# A minibinder against Planctomycetota bacterioferritin

A methionine lay among leucine and isoleucine side chains on a helical face of bacterioferritin, an iron-storage protein, here from Planctomycetota. A 64-residue minibinder was designed against that face. All structures and binding outcomes here were computed, and none came from an assay.

Target sequence: MDKEKIIEILNKVRVEELTAIMQYLQHHYRAKGINSPGVSEIFKKISITEMKHAYIVAERITALGGMPTTKIDKINVPEKLEDMIKENYEVEKVAIEDFKKCIKEVSEDITTRRMLEDILADEEEHLDELGKLLED

Starting binder: PRRFDFADFADPEVVDAVLGNDPDFVFYFIARNADDLDDDDPDDSDVLIRIMDAVFDWLERQLD

Predicted starting complex, target first:
């Protein structure tokens, strides 16, 4: 597998991870309402997990001879707490599908594949946690 | 290699300098130390809160 192609794929993942850090942090800061203390802490905890993902991906990019990007995409900040939870639930669903695609594309690089699989497991935990908040 | 403690990050100018040179070290530091935030030392909790605020401000500058 061409290292330059793997680096390109990982920098797309890194943009997603950095964007997620900012979005979850902004939702943490902006969370309001009667349920906000617990939900705000969940957003903060997830943002910290995304920080872990961001530096792990950067380490792999560097090991392959690449330059980790510092670019991010636009975040979405709904006014209502329930809408923040729904937004993040959908973002996690998209991220999970993106990780599955990335894992297939890098499958010959066992180290990169294993790293992405570990991150995917965390993203699935995030989706499950957010889904529980949307029940009832 | 030199370890950073919470006291090293008490100075906001140090935090900003490390973010400018190696944001991923700051991400690592937060992730490694997040479970200690509320437990033993309120000064450490305050420092980590300020580091996370600095991370948000740094990320906002990457939005362009």
């Amino acid at each position: 597998m061409d290292k330059e192609k793997i680096i390109e794929i990982l920098n797309k993942v890194r943009v997603e991870e950095l964007t997620a850090i900012m979005q979850y942090l902004q939702h943490h800061y902006r969370a309001k309402g009667i349920n906000s203390p617990g939900v705000s802490e969940i957003f903060k905890k997830i943002s910290i997990t995304e920080m872990k993902h961001a530096y792990i991906v950067a380490e792999r990019i560097t090991a392959l001879g690449g330059m980790p990007t510092t670019k991010i995409d636009k975040i979405n900040v709904p006014e209502k707490l329930e809408d923040m939870i729904k937004e993040n639930y959908e973002v996690e669903k998209v991220a999970i599908e993106d990780f599955k695609k990335c894992i297939k594309e890098v499958s010959e690089d066992i180290t990169t594949r294993r790293m992405l699989e570990d991150i995917l497991a965390d993203e699935e935990e995030h989706l499950d946690e957010l889904g529980k908040l949307l029940e009832d | 290699p030199r370890r950073f403690d919470f006291a090293d990050f008490a100075d906001p100018e140090v935090v900003d300098a490390v973010l400018g040179n190696d944001p991923d070290f700051v991400f690592y530091f937060i992730a490694r130390n997040a479970d200690d935030l509320d437990d033993d030392d309120p000064d450490d909790s305050d420092v980590l809160i300020r580091i996370m605020d600095a991370v948000f401000d740094w990320l906002e500058r990457q939005l362009d």

That methionine, the target's Met22, met the binder's fourth helix, while the third helix lay along the target's Ile48, Met51 and Tyr55. Each trial mutated the best design so far and was compared with it. Mutated positions always belong to the binder, and their contact partners to the target.

## Asp24→Ile

With Asp24→Ile, the binder was predicted to bind far less avidly. In the third helix, Asp24 had formed a salt bridge with Arg14 and rested against Tyr55. The variant could not be placed reliably, perhaps because isoleucine offered the arginine no charged partner.

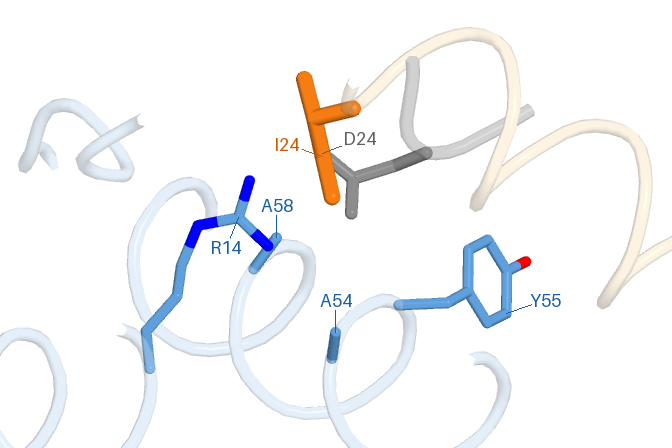
Asp24→Ile near Arg14 and Tyr55, with the old side chain gray, the new one orange and target residues blue. In every panel, a dashed line is a polar contact in that particular model; some don't hold up in repeat predictions, and the text doesn't count them.

## Ala34→Leu

Ala34→Leu amounted to a large downgrade in predicted binding. Ala34, further along that helix, had touched Ile48. No dependable pose emerged, which suggested too little room for leucine.

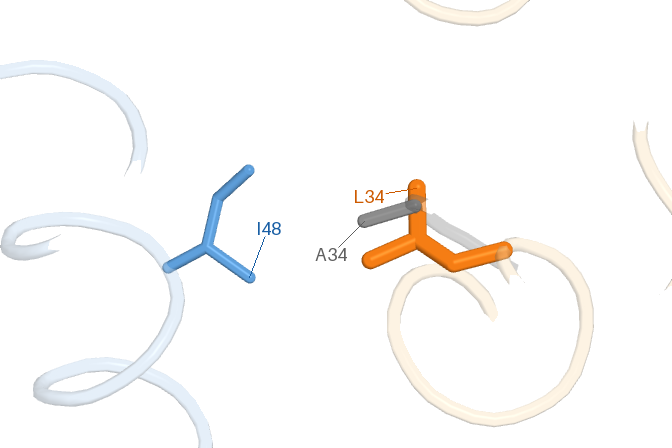
Ala34→Leu laid onto the earlier pose, beside Ile48.

## Ile30→Val

Ile30→Val was predicted to make a better binder. Valine kept this third-helix position's contacts with Ile48 and Met51. Elsewhere, the binder's Met52 reached Leu25, and the backbones of its Met52 and Asp53 gained hydrogen bonds to Tyr29. The smaller side chain may have let the fourth helix settle closer. Val30 was carried forward.

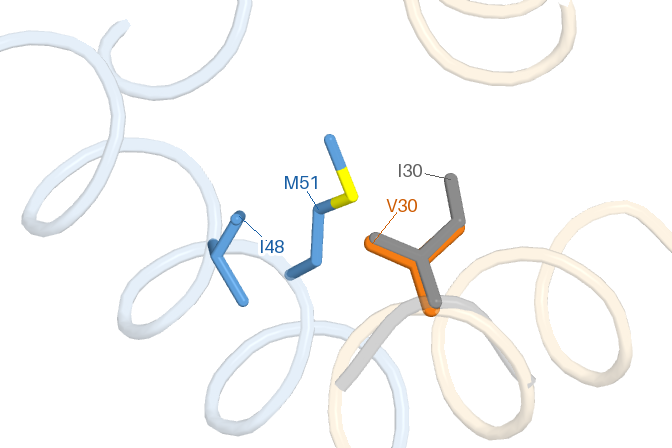
Ile30→Val beside Ile48 and Met51.

## Arg32→Glu and Met52→Leu

Together, Arg32→Glu and Met52→Leu boosted computed binding. Third-helix position 32 made no lasting target contact in either form. In the fourth helix, Leu52 gave up methionine's contacts with Ile48 and Met51 but kept Leu25, Lys44 and the backbone bond to Tyr29. The binder's Asp38 gained a salt bridge with Lys44. Neither mutation could be credited alone, and both were carried forward.

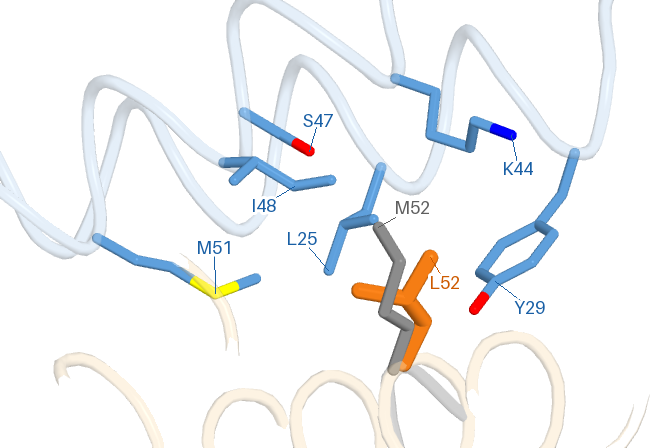
Met52→Leu among Leu25, Tyr29, Lys44, Ile48 and Met51.

## Leu52→Gln and Leu59→Asn

The variant with Leu52→Gln and Leu59→Asn was expected to bind much more weakly. The pose shifted, with Gln52 hydrogen-bonding to Gln26 and the backbone of Met22. In the same helix, Leu59 had covered Leu18, Ile21 and Met22, whereas asparagine touched only Ile72. The new polar bonds apparently could not repay the lost hydrophobic packing.

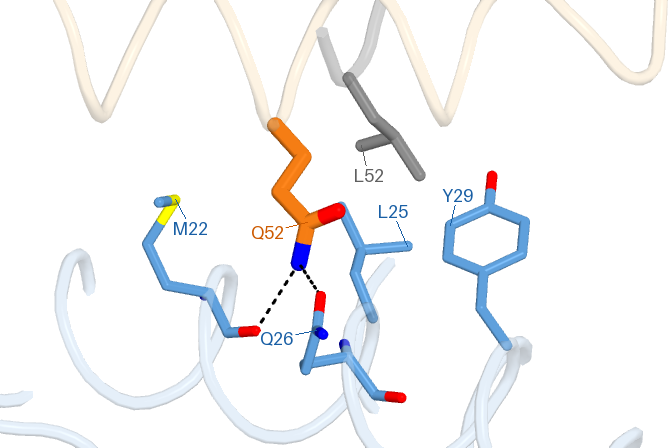
Leu52→Gln near Met22, Leu25 and Gln26, with the old binder laid onto the new pose.

## Asp38→Trp and Leu63→His

With Asp38→Trp and Leu63→His, the modelled binder bound far less avidly and had no trustworthy pose. Asp38, in a loop, had paired with Lys44 despite the like-charged Glu41 nearby. Leu63, ending the fourth helix, had lain against Met22 and Ile72. Losing either the charge or the aliphatic contact could have been responsible.

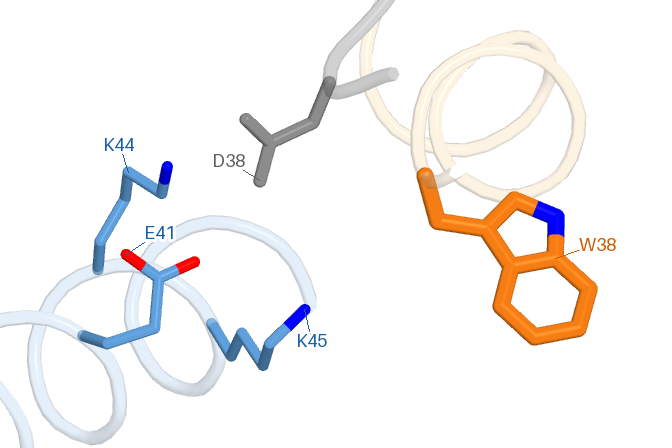
Asp38→Trp laid onto the earlier pose, near Glu41 and Lys44.

## Tyr28→Trp and Leu59→Ile

Pairing Tyr28→Trp with Leu59→Ile was a steep downgrade in predicted binding. Trp28, in the third helix, preserved tyrosine's contact with Tyr55. Ile59 kept Ile21 and Met22 but traded Leu18 for Ile72. Branching nearer the backbone may have fitted poorly, although the tryptophan could also have contributed.

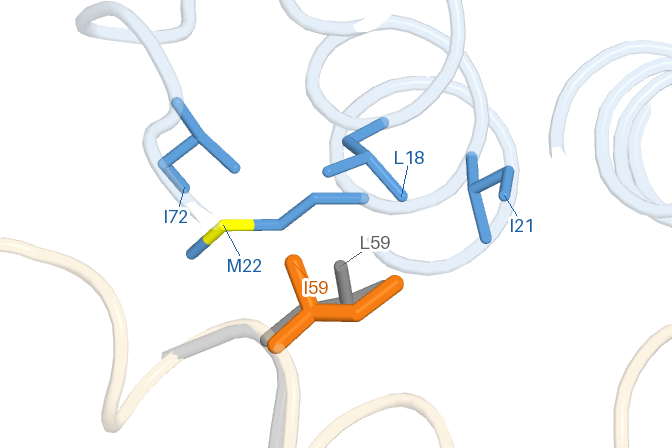
Leu59→Ile among Leu18, Ile21, Met22 and Ile72.

## Leu63→Ala

Leu63→Ala was predicted to leave a far poorer binder, with no reliable placement. Alanine was probably too short to cover Met22 and Ile72. This single mutation suggested that losing the leucine could have sufficed to explain the earlier result with His63.

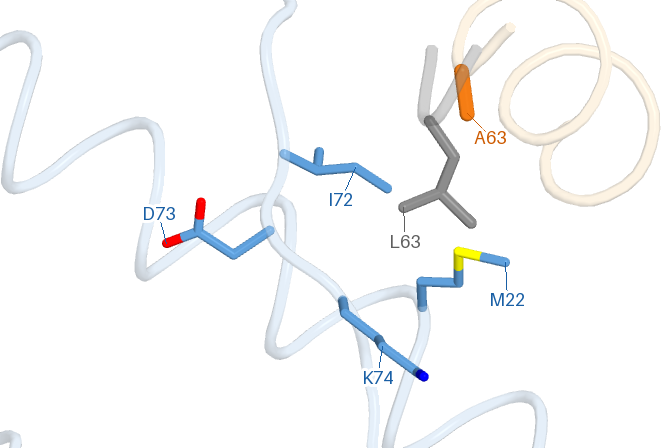
Leu63→Ala laid onto the earlier pose, near Met22 and Ile72.

## Asp53→Val and Gln62→Glu

Asp53→Val with Gln62→Glu sharply reduced computed binding. Both lay in the fourth helix. Val53 kept the backbone hydrogen bond to Tyr29 but lost aspartate's side-chain bond. Glu62 still hydrogen-bonded to Thr70, without glutamine's packing against it. These modest changes did not fully explain so large a drop.

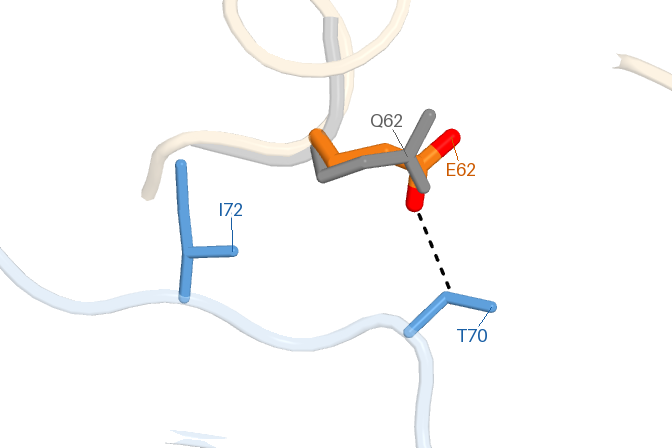
Gln62→Glu beside Thr70 and Ile72.

## Tyr28→Arg

The Tyr28→Arg variant was about level with the best design so far in predicted binding. Arginine still lay against Tyr55 and added a salt bridge with the target's Glu59, while the binder's Val55 lost touch with Met51. An aromatic ring seemed dispensable here, but Tyr28 stayed.

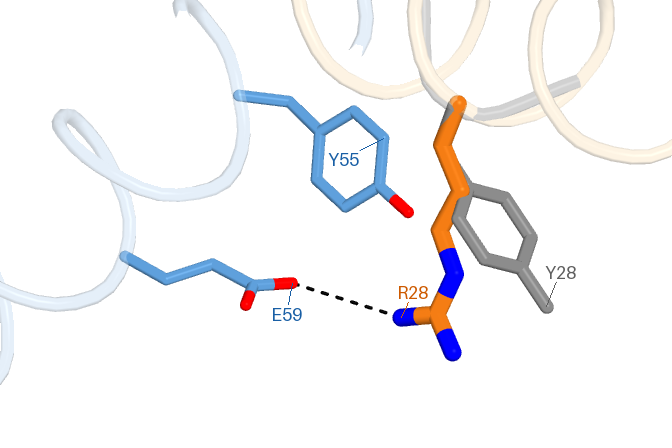
Tyr28→Arg beside Tyr55 and Glu59.

## Asp38→Glu and Leu59→Ile

With Asp38→Glu and Leu59→Ile, the binder was expected to bind far less avidly. Glu38 preserved both the Lys44 salt bridge and the closeness to Glu41. Ile59 again exchanged Leu18 for Ile72. Its presence in both poor pairings made it the likelier cause, though it was never tested alone.

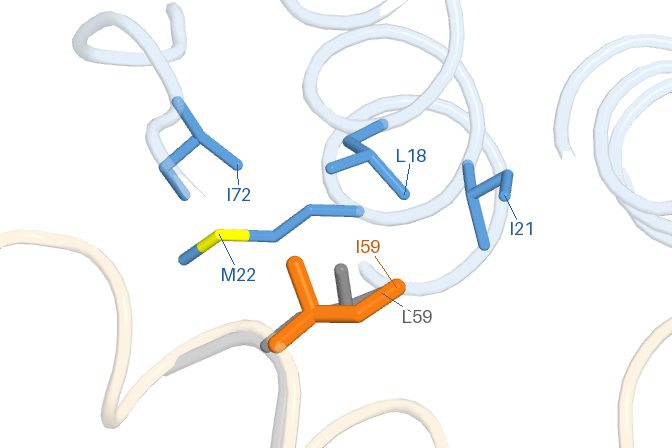
Leu59→Ile with Leu18, Ile21, Met22 and Ile72 around it.

## Leu52→Val and Gln62→Arg

Leu52→Val with Gln62→Arg was a downgrade in modelled binding. Val52 retained only Leu25, losing Lys44 and the backbone bond to Tyr29. Arg62 touched Thr70 and Ile72 but made no hydrogen bond. The binder's Asp38 also lost its salt bridge, and its Phe27 left Ile21, suggesting a generally looser fit.

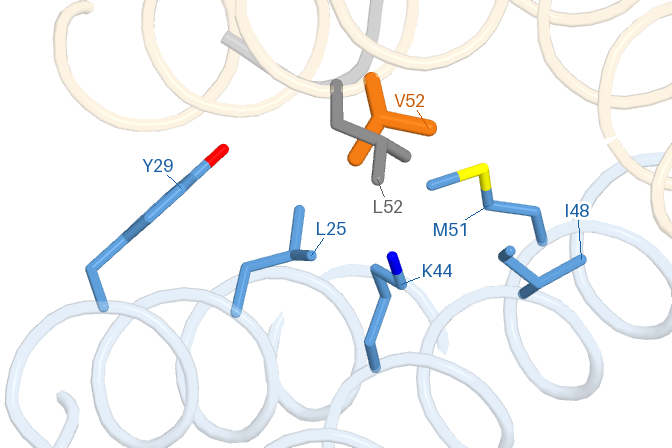
Leu52→Val near Leu25, Tyr29 and Lys44.

## Asp53→Leu and Leu59→Met

Asp53→Leu and Leu59→Met were predicted to give a poorer binder. Leu53 kept the backbone bond to Tyr29 but replaced the side-chain bond with nonpolar contact. Met59 held all of leucine's partners and added Ile72. The missing hydrogen bond or methionine's flexibility may have outweighed the extra contact.

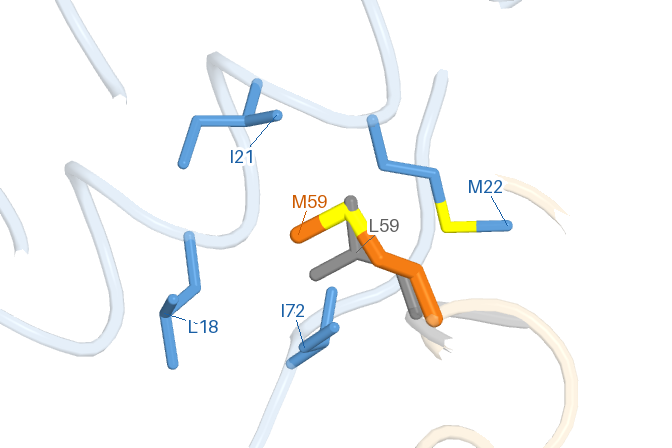
Leu59→Met among Leu18, Ile21, Met22 and Ile72.

## Leu48→Tyr and Phe56→Glu

Leu48→Tyr with Phe56→Glu greatly reduced predicted binding. In the fourth helix, Leu48 had only grazed Lys44, and tyrosine met the target's Ile48 instead. Phe56 had spanned Met22, Leu25, Gln26 and Tyr29. Glutamate hydrogen-bonded to Gln26 but let go of Met22, and the binder's Asp38 lost its salt bridge. A charge on this largely nonpolar patch was plausibly costly.

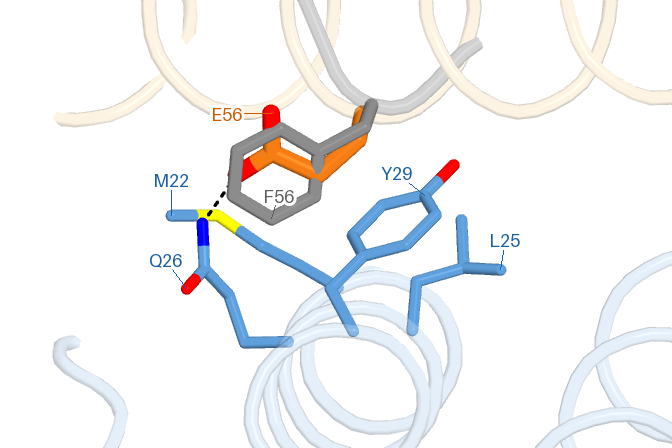
Phe56→Glu among Met22, Leu25, Gln26 and Tyr29.

## Ile49→Glu

The Ile49→Glu variant was much like the best design so far in computed binding. Ile49, in the fourth helix, had made no persistent target contact. Glutamate gained a hydrogen bond to His28 and a salt bridge with Lys44, perhaps offset by the cost of shedding water. It was not kept.

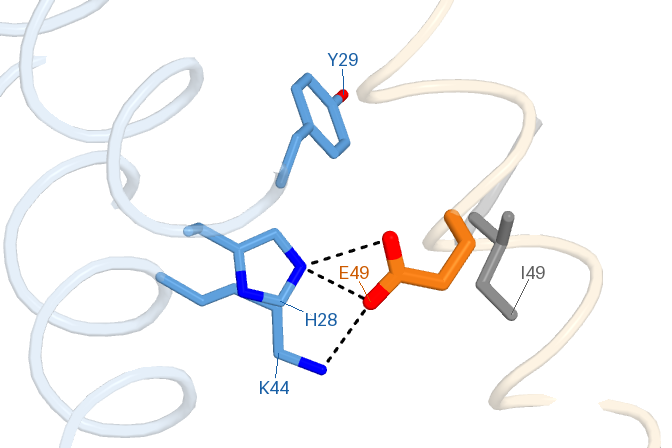
Ile49→Glu near His28 and Lys44.

## Asp38→Phe

With Asp38→Phe, the binder was predicted to bind less avidly. The ring lay against Lys44 and Ile48 and removed the like-charge pairing with Glu41, but also the salt bridge. That bridge seemed worth more than the new packing.

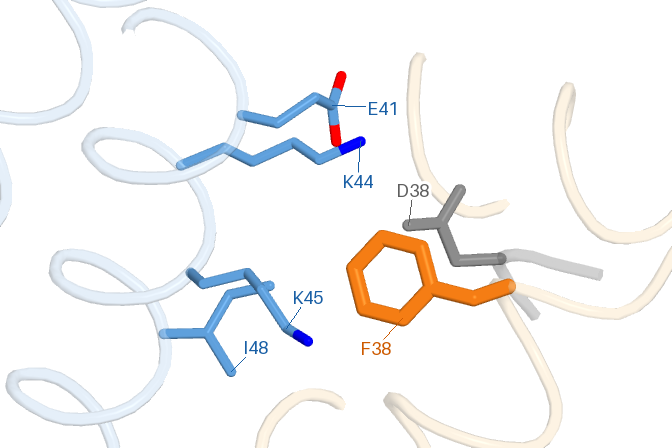
Asp38→Phe near Glu41, Lys44 and Ile48.

## Val55→Ile

Val55→Ile was roughly neutral for modelled binding. Both fourth-helix side chains touched Met51, and the added carbon found no new partner. Val55 stayed.

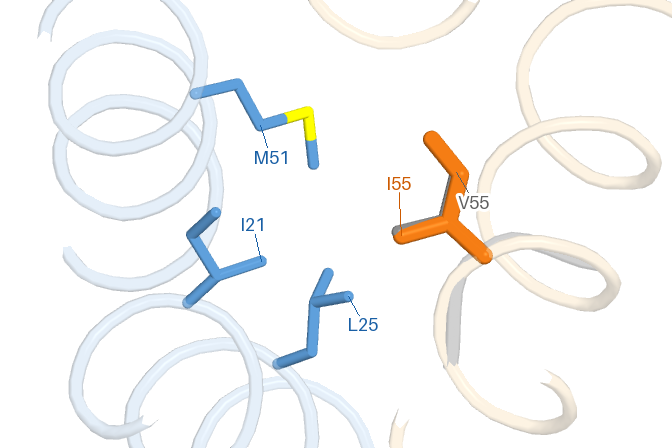
Val55→Ile near Ile21, Leu25 and Met51.

## Leu52→Val and Leu59→Arg

Leu52→Val with Leu59→Arg was predicted to leave a far poorer binder, for which no credible pose was found. Val52 had already accompanied lost contacts, and Arg59 would have brought a charge to Leu18, Ile21 and Met22. Either could have contributed.

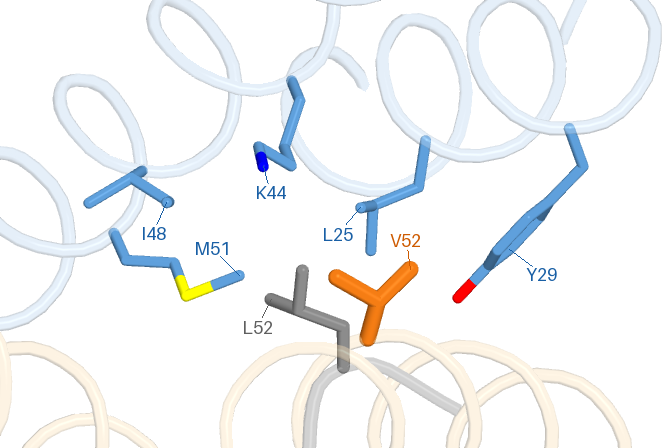
Leu52→Val laid onto the earlier pose, near Leu25, Tyr29 and Lys44.

## The final design

The best design overall carried Ile30→Val, Arg32→Glu and Met52→Leu. It was predicted to bind better than the starting binder, and its interface was modelled with confidence.

Final binder: PRRFDFADFADPEVVDAVLGNDPDFVFYFVAENADDLDDDDPDDSDVLIRILDAVFDWLERQLD

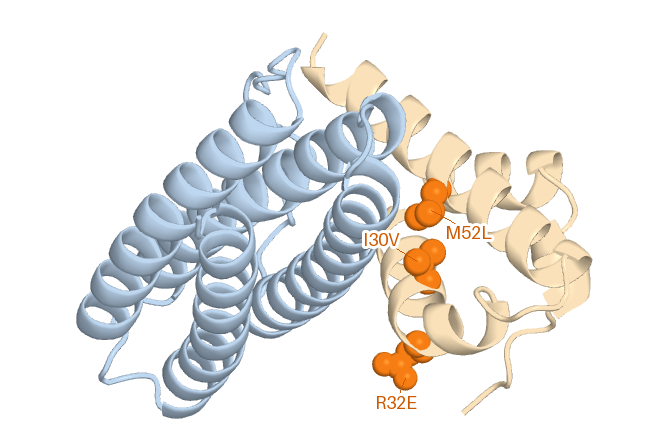
The final complex, with the target pale blue, the binder pale orange and side chains that differ from the start as orange spheres.

## What this target wants

The predictions favored hydrophobic cover for the target's Leu18, Ile21, Met22, Leu25 and Ile72. The binder supplied it with Leu52, Phe56, Leu59, Leu63 and the untested Phe27. Evidence was most direct for Leu63, since positions 52, 56 and 59 were changed only in pairs. Against the target's Ile48, compact side chains were preferred: valine at binder position 30 and alanine at 34.

Around this core, the predictions favored the binder's Asp24 facing Arg14 and its Asp38 facing Lys44. Less certainly, they favored hydrogen bonds from its Asp53 to Tyr29 and its Gln62 to Thr70. Binder positions 28, 49 and 55 tolerated arginine, glutamate and isoleucine, respectively, without clear gain.

The predictions argued against polar or charged side chains in the hydrophobic core, extra bulk at position 34, shortening Leu63, and trading either salt-bridging aspartate for a nonpolar residue.